BON domain-containing protein: nanobody design notes

The target is a BON domain-containing protein from Planctomycetia, which may be one domain of a longer chain.

Target sequence: MDYSRVLEDTQGVTPGTVERVEAHVQRRLGGQVNDLRVVVRGEGLVLQGRTRTYHAKQLAQHAVMEITELPILANEIQV

Starting nanobody: EVQLVESGGGLVQPGGSLRLSCAASGGTISTLNLGWFRQAPGKEREFVAAIYPVLESTAYADSVKGRFTISADNSKNTAYLQMNSLKPEDTAVYYCAKHVQGIPEDWGQGTLVTVSS

The two are predicted to dock like this:
Amino acid sequence: MDYSRVLEDTQGVTPGTVERVEAHVQRRLGGQVNDLRVVVRGEGLVLQGRTRTYHAKQLAQHAVMEITELPILANEIQV
Amino acid sequence: EVQLVESGGGLVQPGGSLRLSCAASGGTISTLNLGWFRQAPGKEREFVAAIYPVLESTAYADSVKGRFTISADNSKNTAYLQMNSLKPEDTAVYYCAKHVQGIPEDWGQGTLVTVSS
Repeated sequence: MDYSRVLEDTQGVTPGTVERVEAHVQRRLGGQVNDLRVVVRGEGLVLQGRTRTYHAKQLAQHAVMEITELPILANEIQV
Repeated sequence: EVQLVESGGGLVQPGGSLRLSCAASGGTISTLNLGWFRQAPGKEREFVAAIYPVLESTAYADSVKGRFTISADNSKNTAYLQMNSLKPEDTAVYYCAKHVQGIPEDWGQGTLVTVSS
């Protein structure tokens, strides 16, 4: 069963959410991502930054998905 | 895979309290988003409460806000659901699960809570 709507609605976004998401991605990826920025846009998140490889770009997206219910609307990390 | 075992269910009078436990093995709860869900007879399984360790936040269904508290003890690798001011409507089998992007995985076996006079 998919609870994504109810969990997204009840989790919401708090003032510290973006900072904790960014910190988590930096802890997971370290130097594999530079200038990482997580931006709230509408009801979801947009990832920005730079990586050397497509694999690192996808790892950043997976790291975010593991910790938040908010949808990732776009992965704008430059390779 | 994470294995989850619920316990602490039982029979309780309206207005009473119970604490459910969700013991984890095969994974570390300090990095997992865990949720409590419940299923009353003849109803679909519904969300109750969630804990997000990395985000340092918790969330609750409207029907339990103010009465239920989700927490975790990392040293015991166990999550808890403290249920206060219980009502007959809270009668259900309670499940814990790991969840990612709203999809529960690695369900426990469930523990029955009956709230009755």

Every structure and every outcome here is computed, so a change in binding is a forecast and not a laboratory result. Residues are numbered sequentially along each chain, not by an antibody scheme.

The first design carries G102S/P104G, two mutations in CDR3, and it scores far below the template, which stays as it is. In the template, the backbone of G102 hydrogen-bonds with the backbone of target Y3 and also with target E69, while P104 packs against Y3. The model does not place S102 or G104 reliably, so their contacts cannot be read. One likely factor is that glycine has no side chain with which to replace proline's packing on Y3, but the two mutations are not separated.

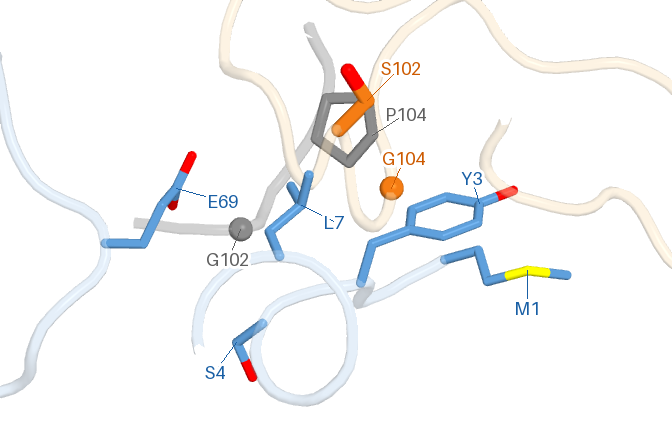
Close-up of G102S/P104G laid onto the earlier design's pose, with the old side chains in gray, the new ones in orange and target residues M1, Y3, S4, L7 and E69 in blue. Here and below, any dashes link polar atoms that lie close in one sampled model; the discussion ignores those that don't recur across predictions.

The next design carries Y52K in CDR2. It scores above the template and becomes the new template. Y52 packs on target Q11 and E69 and hydrogen-bonds to E69. K52 instead forms salt bridges with target D9 and E69, and its side chain hydrogen-bonds to the backbone of L7. Some contacts elsewhere are lost, including E44 on target M1 and the H99 hydrogen bond to E69. A positive charge between two acidic residues probably more than makes up for them.

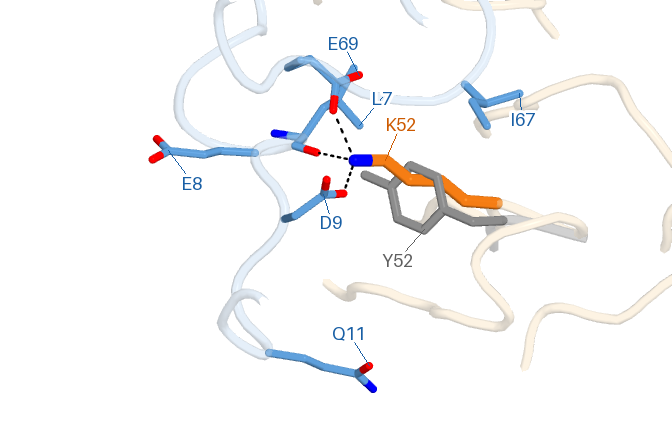
Close-up of Y52K beside target residues L7, E8, D9, Q11, I67 and E69.

With K52 in place, the following design adds V54M, also in CDR2. This mutation is predicted to weaken binding strongly, and the template is unchanged. V54 sits against target R20, H24 and I67, a compact side chain touching three neighbors. The predicted position of M54 is too uncertain to interpret. Methionine is longer and more flexible than valine, so it may not fit the same space, though the contacts cannot confirm this.

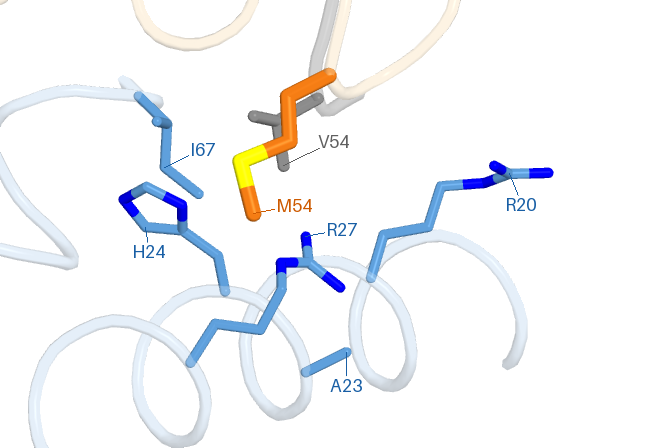
Close-up of V54M laid onto the earlier design's pose, near target residues R20, A23, H24, R27 and I67.

H99T, in CDR3, comes next. The design scores far below the template, so H99 is kept. The histidine packs on target L7, whereas T99 makes only marginal contact with L7 and E66. Threonine is smaller and has no ring, so it probably covers less of the leucine.

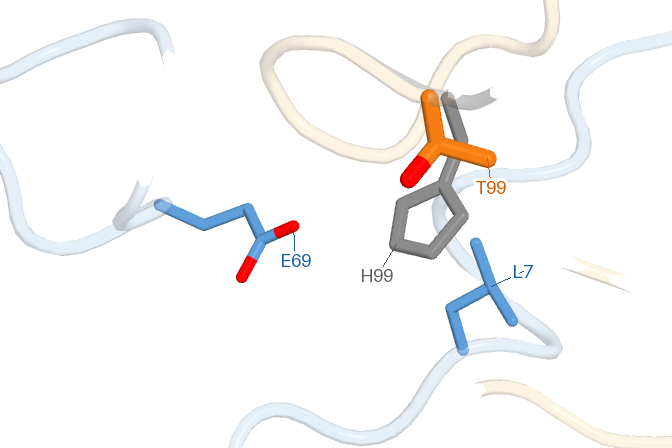
Close-up of H99T beside target residues L7 and E69.

In CDR1, T31I is tried on the same template. The mutation is expected to reduce affinity by a large margin, and T31 stays. The threonine packs on target H24, but I31 has only faint contact with H24, R28 and I67. Other contacts shift too: K52 loses its salt bridge with D9, and Q101 loses its hydrogen bond to the backbone of M65, while H99 gains one to E69. Isoleucine gives up threonine's hydroxyl beside polar H24 and R28, which may suit this spot less well.

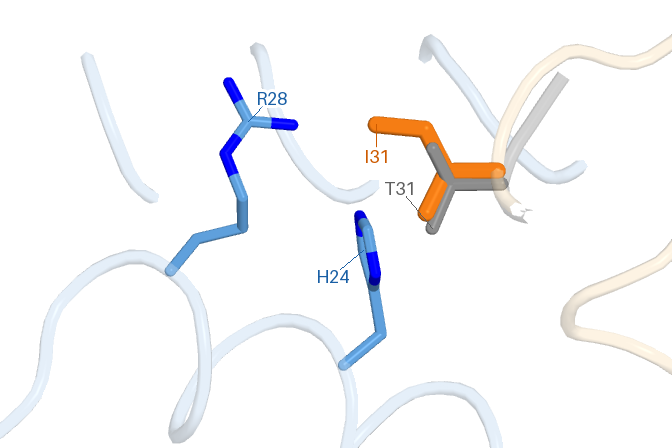
Close-up of T31I beside target residues H24 and R28.

Another design combines L55F in CDR2 with G102M in CDR3. Binding is predicted to be much weaker, and neither mutation is carried forward. L55 packs on target I67 and T68, while the backbone of G102 hydrogen-bonds with that of Y3. Neither F55 nor M102 is positioned dependably in the model. Both are bulkier than the residues they replace, so crowding is a reasonable suspicion, but this design cannot say which of them matters more.

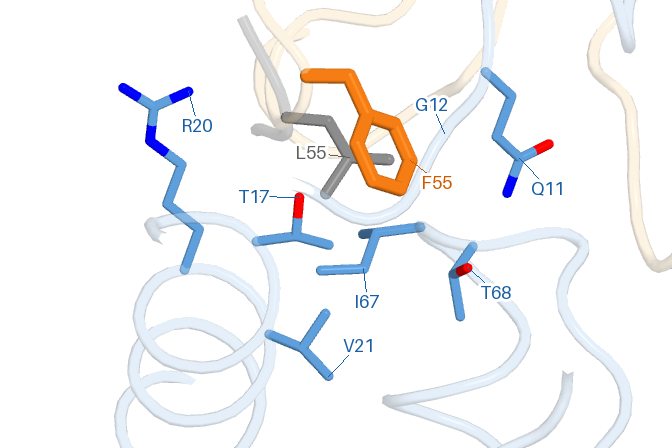
Close-up of L55F beside target residues Q11, G12, T17, R20, V21, I67 and T68.

S57R/G102R places one arginine in CDR2 and another in CDR3. The design scores above the template, and both mutations are carried forward alongside K52. S57 has no steady contact with the target. R57 packs on target D9 and Q11, forms a salt bridge with D9, and hydrogen-bonds to T14, T17 and the backbone of G12. R102 packs on target S4, L7, E8 and E69, in place of the backbone hydrogen bond that G102 shares with Y3. Elsewhere, E44 packs on M1, P104 on L7 and W107 on Y3. Two positive charges near acidic D9, E8 and E69 plausibly help, though the gain belongs to the pair and cannot be divided between them.

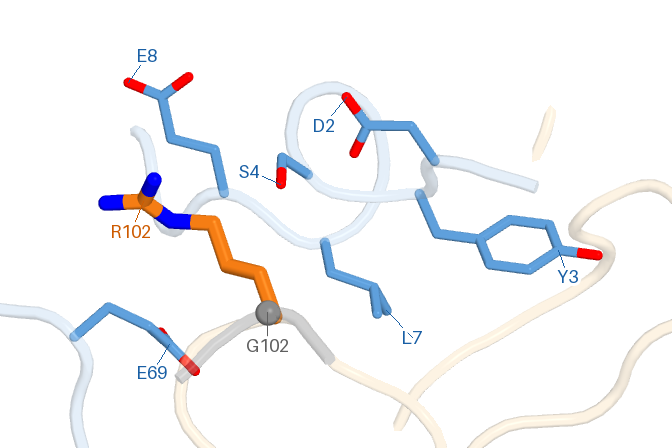
Close-up of G102R beside target residues D2, Y3, S4, L7, E8 and E69.

On this updated template, N33E changes a CDR1 residue. The design scores far below the template, and N33 remains. The asparagine side chain hydrogen-bonds to the backbone of target E66 and I67. No trustworthy placement is available for E33. Glutamate brings a negative charge close to acidic E66, where neutral asparagine brings none, and that is a plausible reason for the drop.

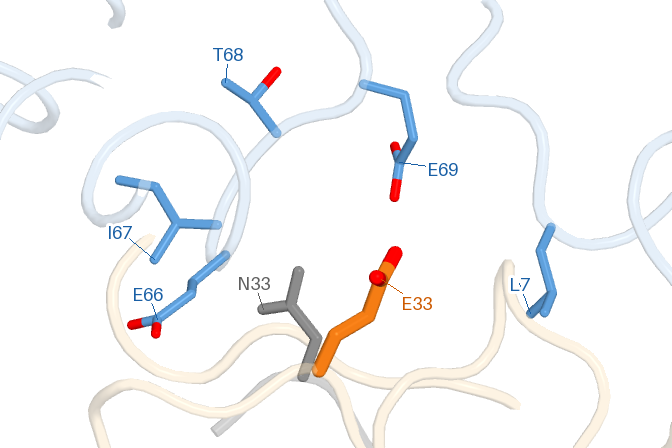
Close-up of N33E laid onto the earlier design's pose, near target residues L7, E66, I67, T68 and E69.

K52P/H99F alters CDR2 and CDR3 together. The pair is predicted to weaken binding strongly, so K52 and H99 both stay. K52 holds its salt bridges with target D9 and E69, and H99 packs on L7. The model is unsure where P52 and F99 go. Proline has no charge to offer D9 or E69, which probably accounts for part of the loss. The share due to F99 is unknown.

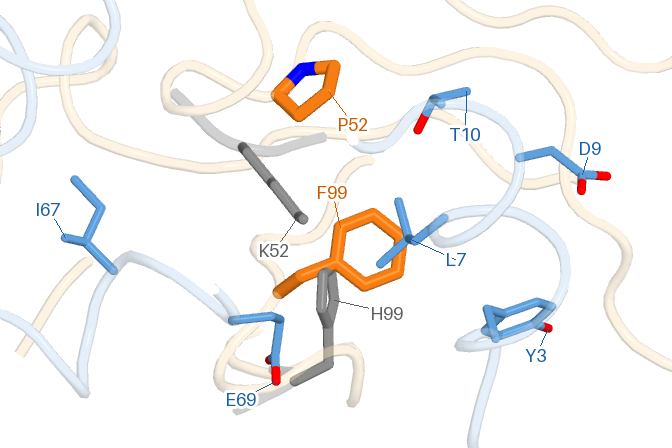
Close-up of K52P/H99F beside target residues Y3, L7, D9, T10, I67 and E69.

H99T returns, this time on the template that carries K52, R57 and R102. It is again expected to reduce affinity greatly, and the template is unchanged. As before, H99 packs on target L7 while T99 has little more than grazing contact with L7 and E66. Here P104 also loses its packing on L7. The smaller side chain probably leaves the leucine less well covered, and the two arginines do not compensate.

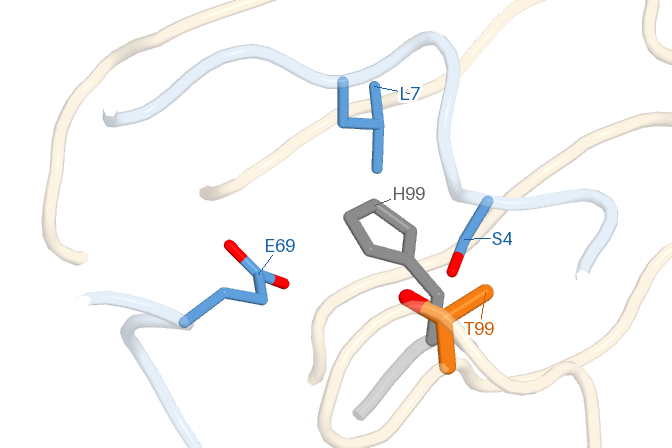
Close-up of H99T, on the template with K52, R57 and R102, beside target residues S4, L7 and E69.

V100F/Q101H changes two neighbors in CDR3. The design scores far below the template, and neither mutation is kept. V100 has only slight contact with target M65 and E66. Q101 does more: it packs on M65, and its side chain hydrogen-bonds to the backbone of M65 and T68. Neither new residue has a dependable position in the model. Histidine may not reproduce the hydrogen bonds of glutamine's amide, but the bulk of F100 could equally be to blame.

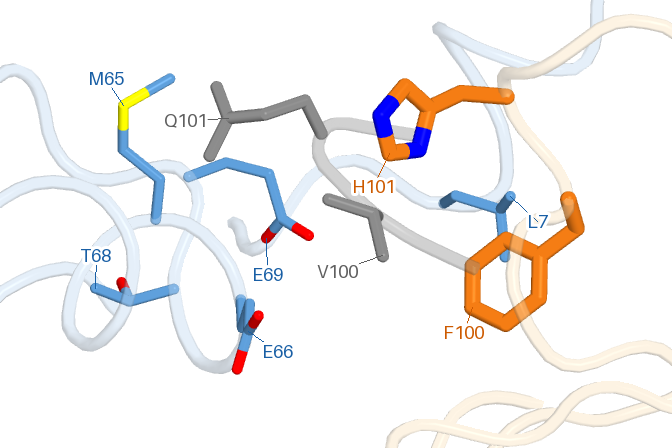
Close-up of V100F/Q101H laid onto the earlier design's pose, near target residues L7, M65, E66, T68 and E69.

L55F is now tested alone. It is predicted to weaken binding by a wide margin, so L55 stays. On this template the leucine packs on target T68. The modelled location of F55 is not reliable enough to describe. With no second mutation present, the loss belongs to phenylalanine itself, and its larger, rigid ring is probably a poor fit here.

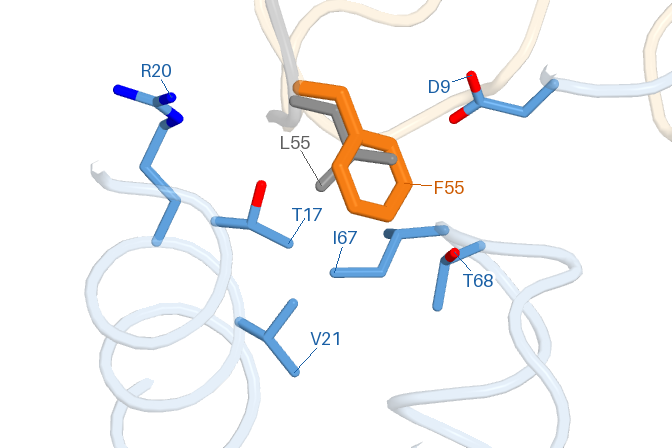
Close-up of L55F laid onto the earlier design's pose, near target residues D9, T17, R20, V21, I67 and T68.

L55Y puts a different aromatic residue at the same position. This design, too, scores far below the template, which keeps L55. The leucine's packing on target T68 is again what is at stake, and Y55 cannot be placed with any certainty. Tyrosine adds a hydroxyl to the ring, yet that polar group brings no predicted rescue. Ring size remains the simplest explanation.

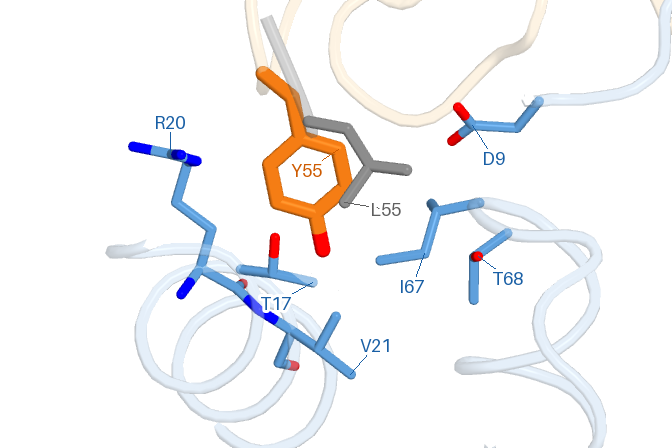
Close-up of L55Y laid onto the earlier design's pose, near target residues D9, T17, R20, V21, I67 and T68.

R57T/I103V pairs a CDR2 mutation with one in CDR3. The design scores below the template, by a clear but not drastic margin, and the template stands. R57 packs on target D9 and Q11, bridges to D9, and hydrogen-bonds to T14, T17 and the backbone of G12. T57 keeps none of this. I103 hardly meets L7, and V103 has no lasting contact at all. K52 gains a hydrogen bond to the backbone of L7, and L55 gains packing on I67. Losing arginine's charge beside D9 is the likelier cause, though I103V is not ruled out.

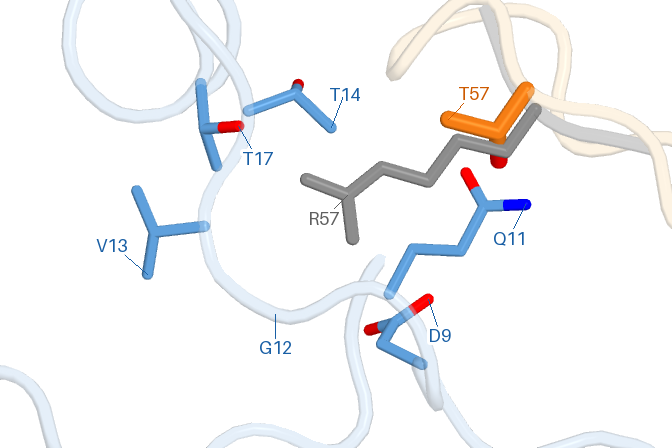
Close-up of R57T beside target residues D9, Q11, G12, V13, T14 and T17.

S30Q/R57F joins a CDR1 mutation to another change at position 57. It is expected to reduce affinity strongly, and R57 is retained. Neither S30 nor Q30 has a steady contact with the target. F57 packs on target L7 and T10 but gives up every listed contact of R57, including the salt bridge with D9. The framework shifts as well: E44 leaves M1, the backbone of R45 loses its hydrogen bond to Y3, and F47 trades L7 for Y3. Phenylalanine cannot answer the charge of D9, which probably matters, although S30Q is not tested separately.

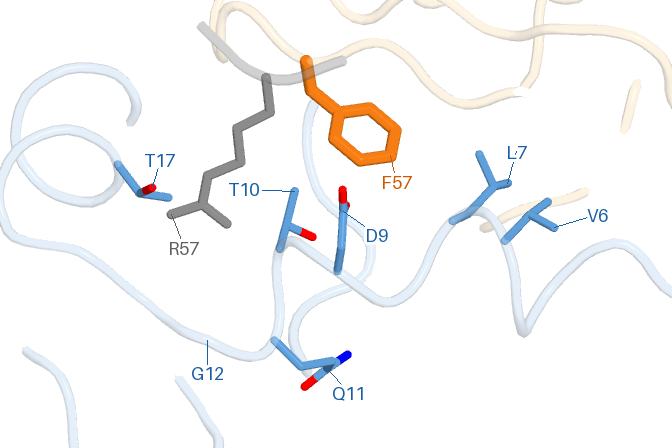
Close-up of R57F beside target residues V6, L7, D9, T10, Q11, G12 and T17.

L55D/H99A changes one CDR2 and one CDR3 residue. Binding is predicted to be far weaker, and both original residues stay. L55 packs on target T68 and H99 on L7, while the replacements have no clear position in the model. Alanine is much smaller than histidine, and aspartate swaps a greasy side chain for a charged one. Either could cost packing, and the design does not separate them.

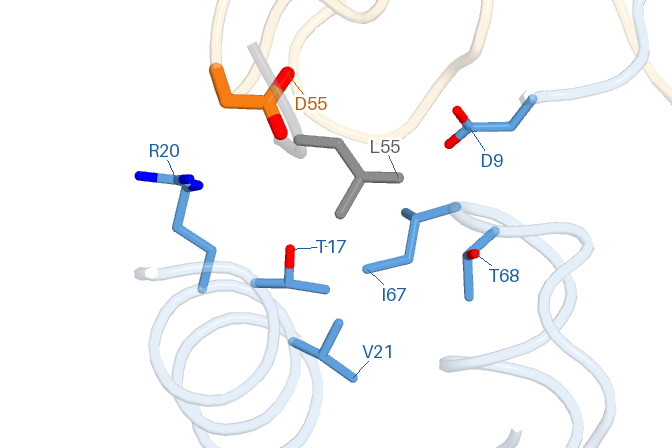
Close-up of L55D laid onto the earlier design's pose, near target residues D9, T17, R20, V21, I67 and T68.

E56S/V100G again spans CDR2 and CDR3. The design scores far below the template, which is left unchanged. E56 packs on target R20, and V100 only skims M65 and E66. Where S56 and G100 would settle is unclear. Serine lacks the negative charge that glutamate holds near positive R20, a likely contributor, but the effect of V100G is not isolated.

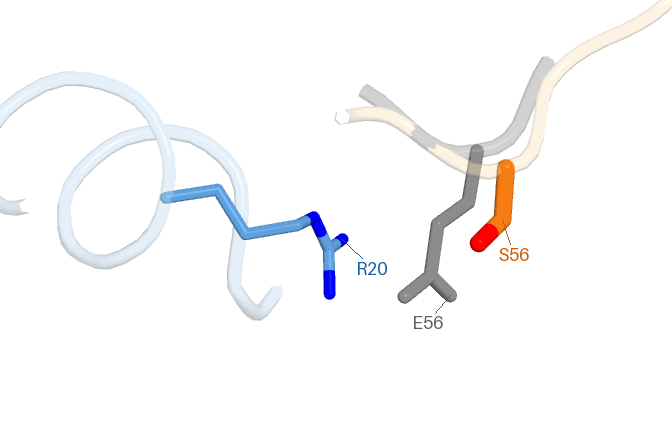
Close-up of E56S laid onto the earlier design's pose, near target residue R20.

The best design overall is therefore the start plus Y52K, S57R and G102R, and it is predicted to bind far more strongly than the start.

Final nanobody: EVQLVESGGGLVQPGGSLRLSCAASGGTISTLNLGWFRQAPGKEREFVAAIKPVLERTAYADSVKGRFTISADNSKNTAYLQMNSLKPEDTAVYYCAKHVQRIPEDWGQGTLVTVSS

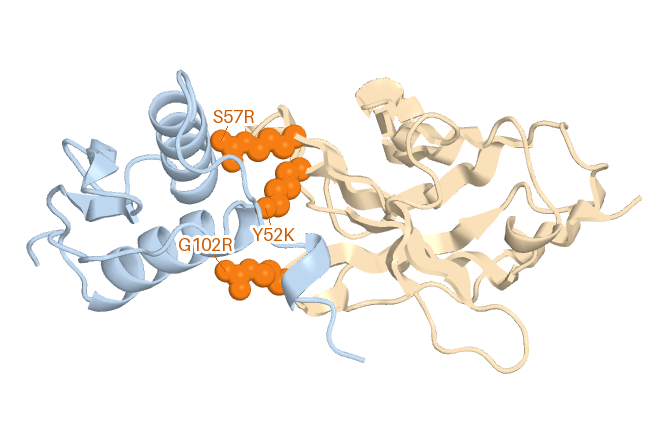
The whole final complex, with the target in pale blue, the binder in pale orange, and the side chains that differ from the start as orange spheres.

Taken together, the predictions favor a binder that matches charge with this target. Around target E8, D9 and E69 they favor positive side chains. K52 is the best supported, since Y52K gains on its own. R57 and R102 gain only as a pair, but both replacements of R57 lose, each alongside a second mutation. At position 102, serine and methionine also fail only in combinations, so the case for arginine there is promising but not isolated. Near target R20, a negative residue such as E56 looks suitable, with the same caution.

The uncharged contacts appear to need a close fit. V54 should stay compact, as methionine loses heavily. L55 should stay leucine: phenylalanine and tyrosine each fail alone, and aspartate fails in a pair. H99 should keep its ring over target L7, because threonine fails on two templates; phenylalanine and alanine fail only in pairs, so a ring alone may not be enough. T31 and N33 are best left alone, since isoleucine and glutamate each lose on their own. Q101, with its side-chain hydrogen bonds to the target's backbone, is worth keeping, though its only replacement is tested together with V100F. What the predictions advise against is extra bulk at 55, a smaller residue at 99, a negative charge at 33, and the loss of positive charge near D9.